# Substitutions in a nanobody directed at an archaeal sigma-70 region 4 protein

A lone tyrosine stood out in the binding site, a largely helical surface it shared with several leucines and polar residues. The target was an archaeal RNA polymerase sigma-70 region 4 domain-containing protein, possibly represented here by just one domain, and the binder was a nanobody (VHH). All structures and binding effects described below were computed, and none was measured in an experiment.

Target sequence: MVLSPTKRYLIELFHKHKLTYEQVGKYSGIPAERIKAIKKGETPTDEETTRLKQLSFSLSELLQKDTGETMD

Starting nanobody: EVQLVESGGGLVQPGGSLTLSCAASGFTFEYYIMAWYRQAPGKKRELVAGINPLGRTEYMDSVKGRFTISRDNAKNSVYLQMNSLRAEDTAVYYCAARNVVSSRYRYWGQGTLVTVSS

In silico complex, binder last:
Amino acid sequence: MVLSPTKRYLIELFHKHKLTYEQVGKYSGIPAERIKAIKKGETPTDEETTRLKQLSFSLSELLQKDTGETMD
Amino acid sequence: EVQLVESGGGLVQPGGSLTLSCAASGFTFEYYIMAWYRQAPGKKRELVAGINPLGRTEYMDSVKGRFTISRDNAKNSVYLQMNSLRAEDTAVYYCAARNVVSSRYRYWGQGTLVTVSS
Repeated sequence: MVLSPTKRYLIELFHKHKLTYEQVGKYSGIPAERIKAIKKGETPTDEETTRLKQLSFSLSELLQKDTGETMD
Repeated sequence: EVQLVESGGGLVQPGGSLTLSCAASGFTFEYYIMAWYRQAPGKKRELVAGINPLGRTEYMDSVKGRFTISRDNAKNSVYLQMNSLRAEDTAVYYCAARNVVSSRYRYWGQGTLVTVSS
């Protein structure tokens, strides 16, 4: 069975990056109880999916190019 | 208030070593990706090394095997050990911090100058 993209990001966060529900919640800004509900099969919003995707990518990709022109 | 304060820069001969330090305050350090950038005169700033909150590191190709980034979450500090220094490593080195859900390094230090010269 093909997992939803959001479930794949959660699996990476929990198993590849070894995060707890509370860490995923704090990093993503999604309440931990909501993370649990999504993991159990509730449909995430587009915003929740975007935040979980960005979190997973940011923990994996450290050398993102930044021009150094922005100082804020 | 967020502060990143670099130290440890100086003049060193080719083949020498330096350790740069960056002390951070004003944010929850353990939830930030930390990086070292450098900028040589007349060149664009470039990303040298990065370390995520979980300890995973990555390096630009030209410094692999010579530079080691590390962090100490208890001291809110990140370090760059620079060995086998070359003239092309001469630059101002900047400590930078990026929240794990952001694509941009928002916080920057003042920089510390490293000069590699005979």

Residues are numbered sequentially along each chain, without an antibody numbering scheme. In the starting model, binder Tyr31 and Val100 lay against target Tyr27, while binder Ile33, Arg98 and Val100 gathered around target Ser58. The binder's CDR2 loop formed hydrogen bonds to the target backbone between Leu59 and Leu63. Each round modified the best design so far, termed the reference, and was judged against it.

## 1. R106K

The CDR3 substitution R106K was predicted to be harmless but of no benefit, and the starting design remained the reference. Neither arginine nor lysine made lasting contact with the target. Exchanging one positive side chain for another presumably mattered little at such a peripheral position.

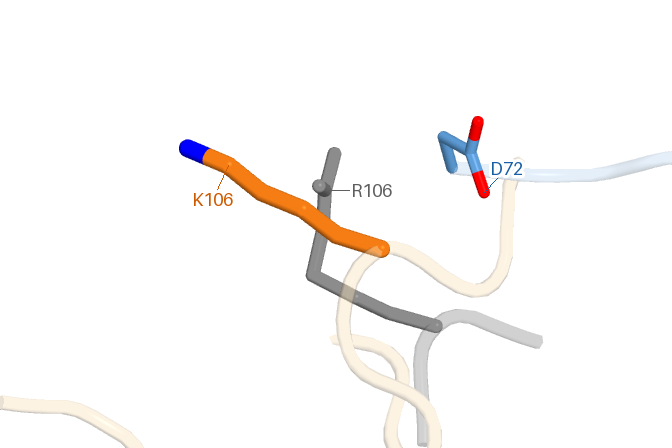
R106K is shown with target Asp72, with the old side chain in gray, the new one in orange and the target in blue. Each close-up shows one of several predicted models, with close polar atoms joined by dashes; the description keeps to bonds found in a majority of the models.

## 2. L54Y

With L54Y in CDR2, the design ranked lower and was set aside. Binder Leu54 had rested against target Leu19, whereas the variant could not be placed reliably on the target. The larger ring may have been hard to accommodate, although no dependable contacts were available to confirm this.

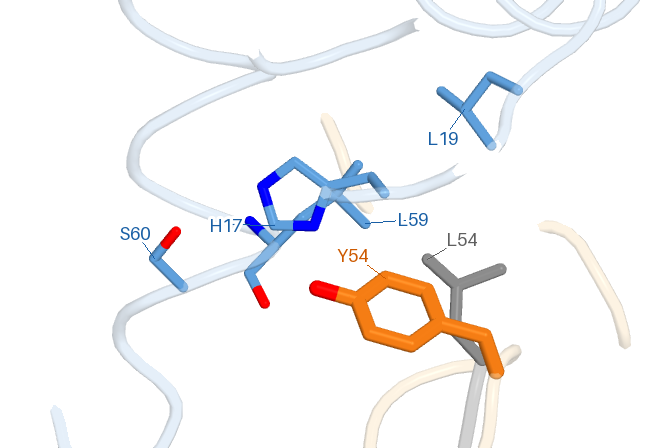
L54Y is overlaid on the earlier design's pose, beside target His17, Leu19, Leu59 and Ser60.

## 3. I33V/Y59W/R98K

The combination I33V/Y59W/R98K was expected to reduce affinity and was not kept. In the reference, Ile33 of CDR1 packed against target Ser58 and Leu62, Tyr59 of CDR2 grazed target Leu63, and Arg98 of CDR3 hydrogen-bonded to target Ser58. The variant's binding mode was uncertain. Shortening the side chains around that serine could have loosened the fit, but the bulky tryptophan might also have contributed.

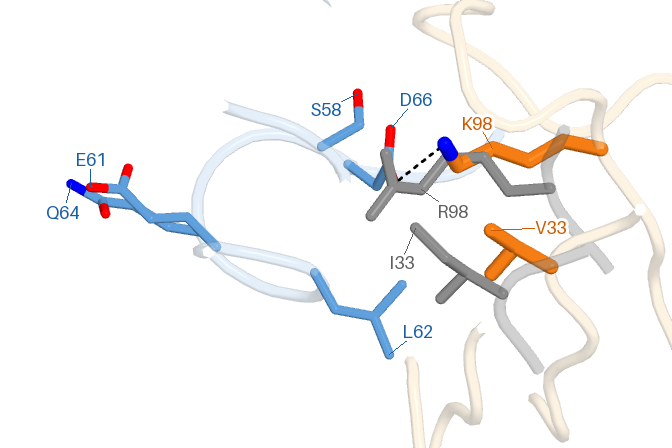
R98K and I33V appear with target Ser58, Glu61, Leu62, Gln64 and Asp66.

## 4. Y31L

Predicted affinity increased greatly with Y31L in CDR1, and this variant became the reference. Leucine lay against target Lys26 and Tyr27, just as tyrosine had. Elsewhere, binder Leu54 gained contact with target Tyr27, and binder Arg104 parted from target Thr70.

Because position 31 kept the same partners, the contacts alone did not explain the size of the gain. One interpretation is that a compact, branched hydrocarbon fitted the target's aromatic ring and the aliphatic stem of its lysine better than a long, rigid phenol did.

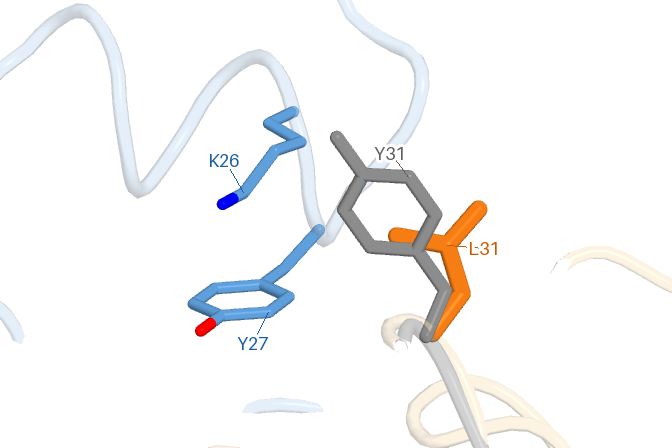
Y31L is shown with target Lys26 and Tyr27, with the earlier binder superposed on the variant's pose.

## 5. I33T

I33T, also in CDR1, was predicted to be very harmful, so isoleucine was retained. Binder Ile33 had packed against target Ser58 and Leu62 in the starting model, and the threonine variant yielded no trustworthy arrangement of the complex. Both side chains branch at the beta carbon, but threonine is smaller and carries a hydroxyl. The result suggested that this position depended on nonpolar bulk.

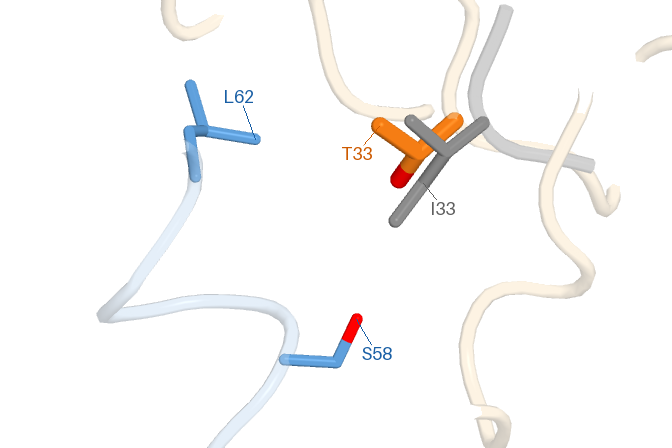
I33T is drawn beside target Ser58 and Leu62.

## 6. E58G/N99H/S102E

The E58G/N99H/S102E variant was expected to be a stronger binder, and all three substitutions joined Y31L in the reference. In CDR2, Glu58 had packed against target Leu62 and Leu63 and hydrogen-bonded to their backbone, whereas glycine only brushed Leu62. In CDR3, His99 lightly touched target Tyr27, where Asn99 had lacked a stable partner, and Glu102 preserved the bond from its own backbone to target Gln54. Binder Val100 gained packing against target Ser58, while binder Leu54 lost its contact with target Tyr27.

Removing a carboxylate from beside the target's leucines may have avoided the cost of burying a charge. The substitutions were not tested separately, however, so none could be given the credit.

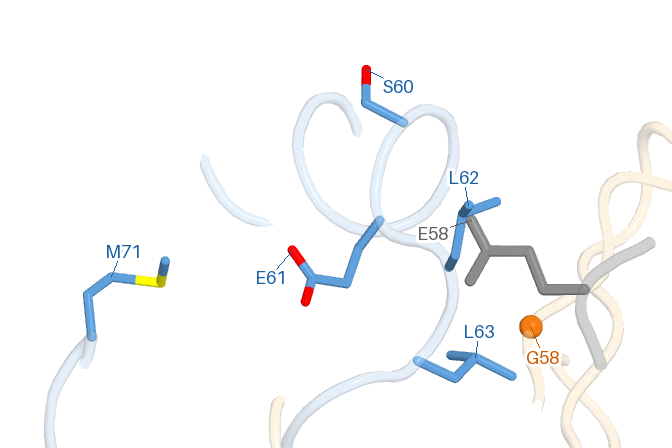
E58G is shown among target Ser60, Glu61, Leu62, Leu63 and Met71.

## 7. R98L

Predicted affinity decreased with R98L in CDR3, and the reference stood. The hydrogen bond from binder Arg98 to target Ser58 disappeared, and leucine found no lasting partner. As the binder shifted, its Val101 met target Leu55, and its Glu102 traded the backbone bond to target Gln54 for a salt bridge with target Arg51. These new contacts apparently did not make up for losing a long hydrogen-bond donor.

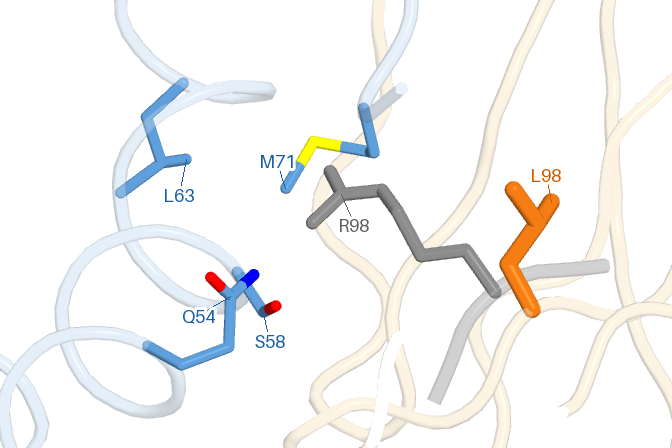
R98L appears with target Gln54, Ser58, Leu63 and Met71.

## 8. S103N

S103N in CDR3 left predicted affinity essentially unchanged and was not adopted. Serine had made only glancing contact with target Gln54, and asparagine skimmed both that residue and target Gly68. Small polar side chains seemed interchangeable at this edge of the interface.

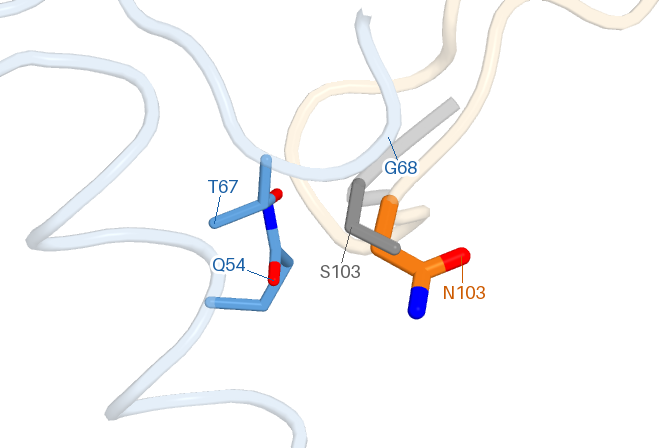
S103N is drawn with target Gln54, Thr67 and Gly68.

## 9. G50I/R56M/T57V

The CDR2 substitutions G50I/R56M/T57V together ranked lower than the reference and were dropped. By this stage, binder Arg56 hydrogen-bonded to target His17 and the backbone of target Leu59, and methionine kept neither interaction. Binder Ile50 packed against target Leu62, where glycine had only grazed target Leu63, and Val57 lost the threonine's faint contact with target Leu62.

The binder also moved, bringing its Arg98 into a salt bridge with target Glu61 and ending the packing of its Val100 against target Ser58. Loss of the Arg56 hydrogen bonds was a plausible cause of the decline, though this round did not isolate it.

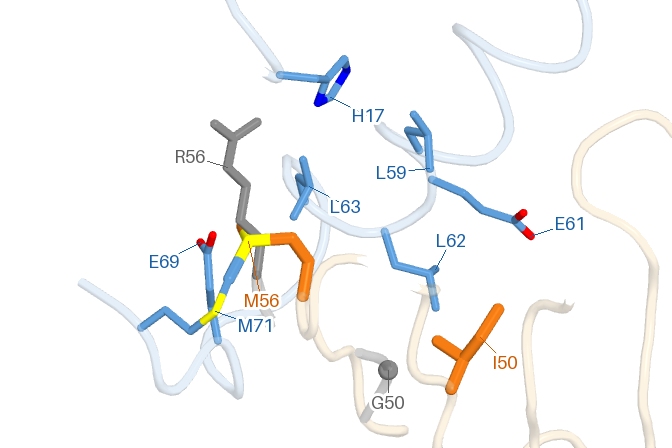
R56M and G50I are shown with target His17, Leu59, Glu61, Leu62, Leu63, Glu69 and Met71.

## 10. L31T/I51L/Y105S

L31T/I51L/Y105S was expected to give a weaker binder and was not carried forward. Thr31 in CDR1 still lay against target Lys26 and Tyr27, and binder positions 51 and 105 had no persistent target contact before or after. Target Ser58, however, lost its hydrogen bond from binder Arg98 and its packing with binder Ile33 and Val100. In exchange, binder Arg56 and Val101 reached target Leu62 and Leu55, respectively, and binder Glu102 formed a salt bridge with target Arg51.

The more polar residue at position 31 may have been responsible, or the other substitutions may have altered the loops indirectly.

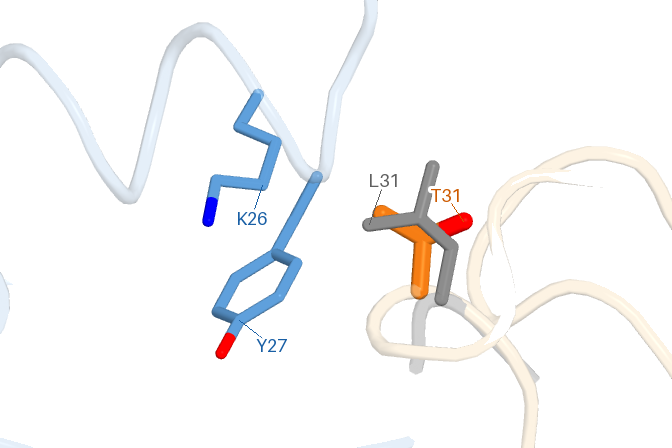
L31T appears beside target Lys26 and Tyr27.

## 11. G50W/R98Y/V101N

Predicted affinity decreased sharply with G50W/R98Y/V101N, which was discarded. In the reference, binder Gly50 lay just within reach of target Leu63, Arg98 bonded to target Ser58, and Val101 rested on target Ser28 and Arg51. No reliable complex emerged for the variant. Added aromatic bulk in CDR2 and CDR3, or a polar amide in place of valine, could each have disturbed the fit.

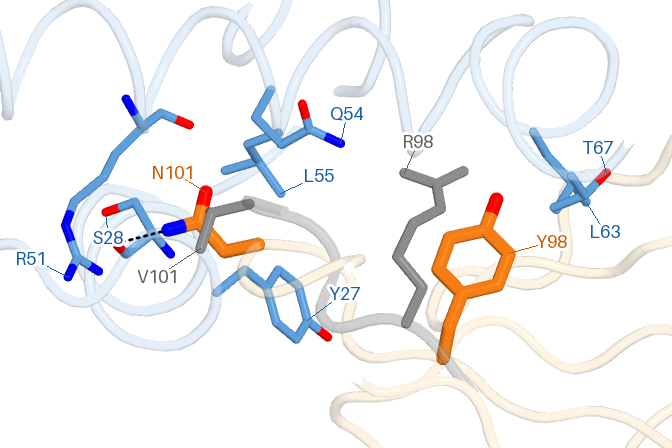
V101N and R98Y are drawn with target Tyr27, Ser28, Arg51, Gln54, Leu55, Leu63 and Thr67.

## 12. P53N/H99S/E102S

The P53N/H99S/E102S design ranked far lower, leaving the reference in place. Pro53 in CDR2 had packed against target Tyr27, whereas asparagine merely brushed that ring and target Leu59. In CDR3, Ser99 lost the histidine's light touch on the same tyrosine, and Ser102 grazed target Gln54 without the backbone hydrogen bond. Binder Glu30 gained packing against target Lys26, while binder Val100 ceased to pack against target Ser58.

Proline offers both a nonpolar face and a restrained backbone, so its removal may have been costly, but its effect could not be separated from that of the serines.

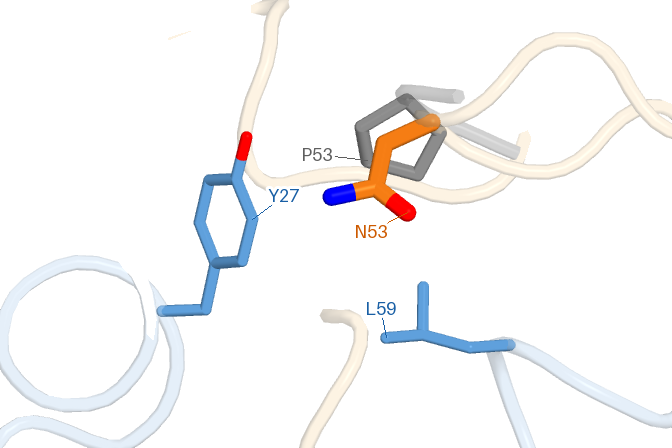
P53N is shown with target Tyr27 and Leu59.

## 13. L31Y/R98K/H99N

L31Y/R98K/H99N was expected to reduce affinity substantially and was rejected. The restored binder Tyr31 contacted target Tyr27 but not Lys26, and neither Lys98 nor Asn99 engaged the target consistently. Packing was also lost between binder Val100 and target Ser58, and between binder Val101 and target Arg51. The outcome agreed with the preference for leucine in round 4, and the missing hydrogen bond hinted that positive charge alone could not replace arginine at position 98.

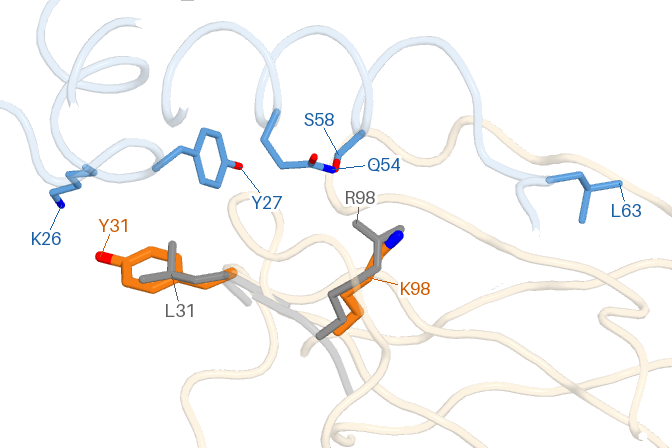
L31Y and R98K appear with target Lys26, Tyr27, Gln54, Ser58 and Leu63.

## 14. S103D

S103D ranked about level with the reference, which was retained. Like the serine it replaced, aspartate made only marginal contact with target Gln54, and it also skimmed target Thr67. Tolerance of a negative charge suggested that this CDR3 position remained largely exposed to solvent.

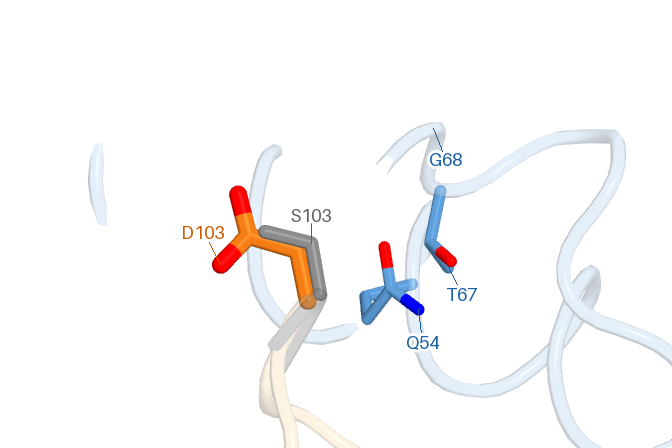
S103D is drawn beside target Gln54, Thr67 and Gly68.

## 15. R98Y

On its own, R98Y was predicted to be highly harmful, and arginine stayed. Tyrosine approached target Ser58 without reproducing the hydrogen bond. Further along CDR3, Val100 lost its packing against target Tyr27 and Glu102 lost its backbone bond to target Gln54, although Ser103 gained a hydrogen bond to that glutamine. Together with the leucine and lysine variants, this suggested that arginine's reach and guanidinium group helped to seat the loop.

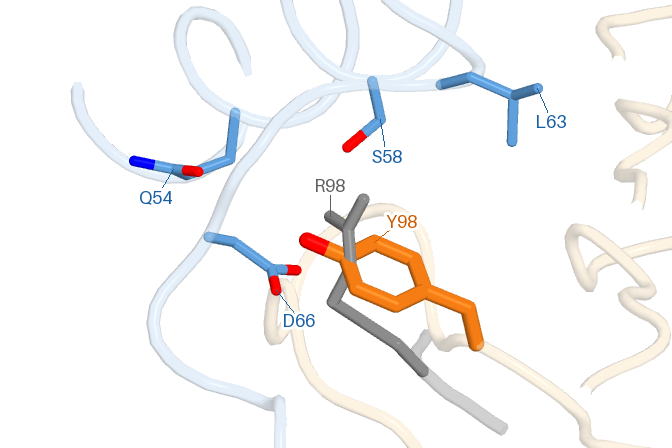
R98Y is shown with target Gln54, Ser58, Leu63 and Asp66.

## 16. E30F/L54V/S103Y

The E30F/L54V/S103Y variant was expected to be a much weaker binder and was not kept. Phe30 in CDR1 packed against target Lys26 and Tyr27, where glutamate had only grazed the tyrosine. Binder Val54 maintained the leucine's contact with target Leu59, and binder Tyr103 lay more fully against target Gln54 than serine had. These contacts did not account for the decline, which occurred despite the added packing.

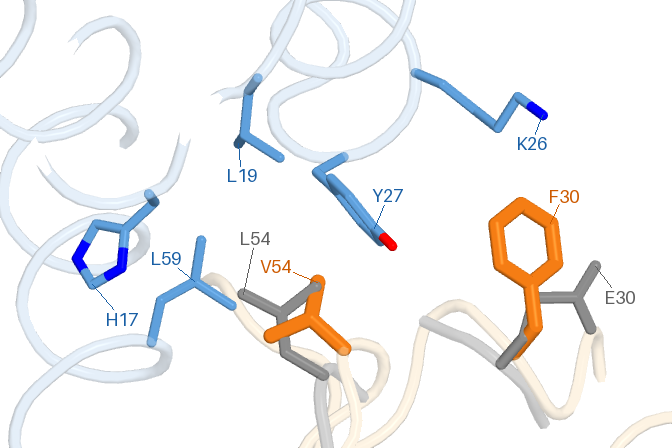
L54V and E30F appear with target His17, Leu19, Lys26, Tyr27 and Leu59.

## Best design and preferences of the site

The best design was the reference established in round 6, Y31L/E58G/N99H/S102E. It ranked far higher than the starting nanobody, and its interface was modelled with moderate confidence.

Final nanobody: EVQLVESGGGLVQPGGSLTLSCAASGFTFELYIMAWYRQAPGKKRELVAGINPLGRTGYMDSVKGRFTISRDNAKNSVYLQMNSLRAEDTAVYYCAARHVVESRYRYWGQGTLVTVSS

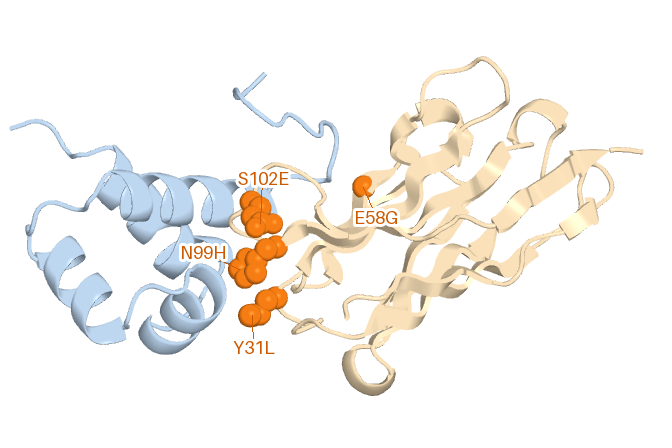
The whole final complex is shown with the target in pale blue, the binder in pale orange and the side chains that differ from the start as orange spheres.

The predictions favored compact nonpolar side chains around target Tyr27, supplied by binder Leu31, Pro53 and Val100. The clearest evidence was the advantage of leucine over tyrosine at position 31. At target Ser58, they favored hydrophobic Ile33 and hydrogen-bonding Arg98 on the binder, each supported by single substitutions, alongside packing and a backbone bond from binder Val100.

Other preferences were less certain, resting mostly on modelled contacts and combined substitutions. In CDR2, Asn52 and Arg56 offered polar groups to the target backbone, Arg56 also bonded to target His17, and Leu54 covered target Leu59. Framework Leu47 met target Leu63. In CDR3, Val101 packed against target Ser28 and Arg51, and the backbone of Glu102 held target Gln54. Binder position 103 tolerated small polar or acidic residues, and position 106 accepted lysine.

The predictions disfavored threonine at binder position 33, tyrosine at 31 or 54, and every tested replacement of Arg98. No variant that introduced phenylalanine, tyrosine or tryptophan ranked higher, even when it gained contacts. Overall, they favored aliphatic packing of modest size, with the hydrogen bonds around target Ser58 and Leu59 left intact.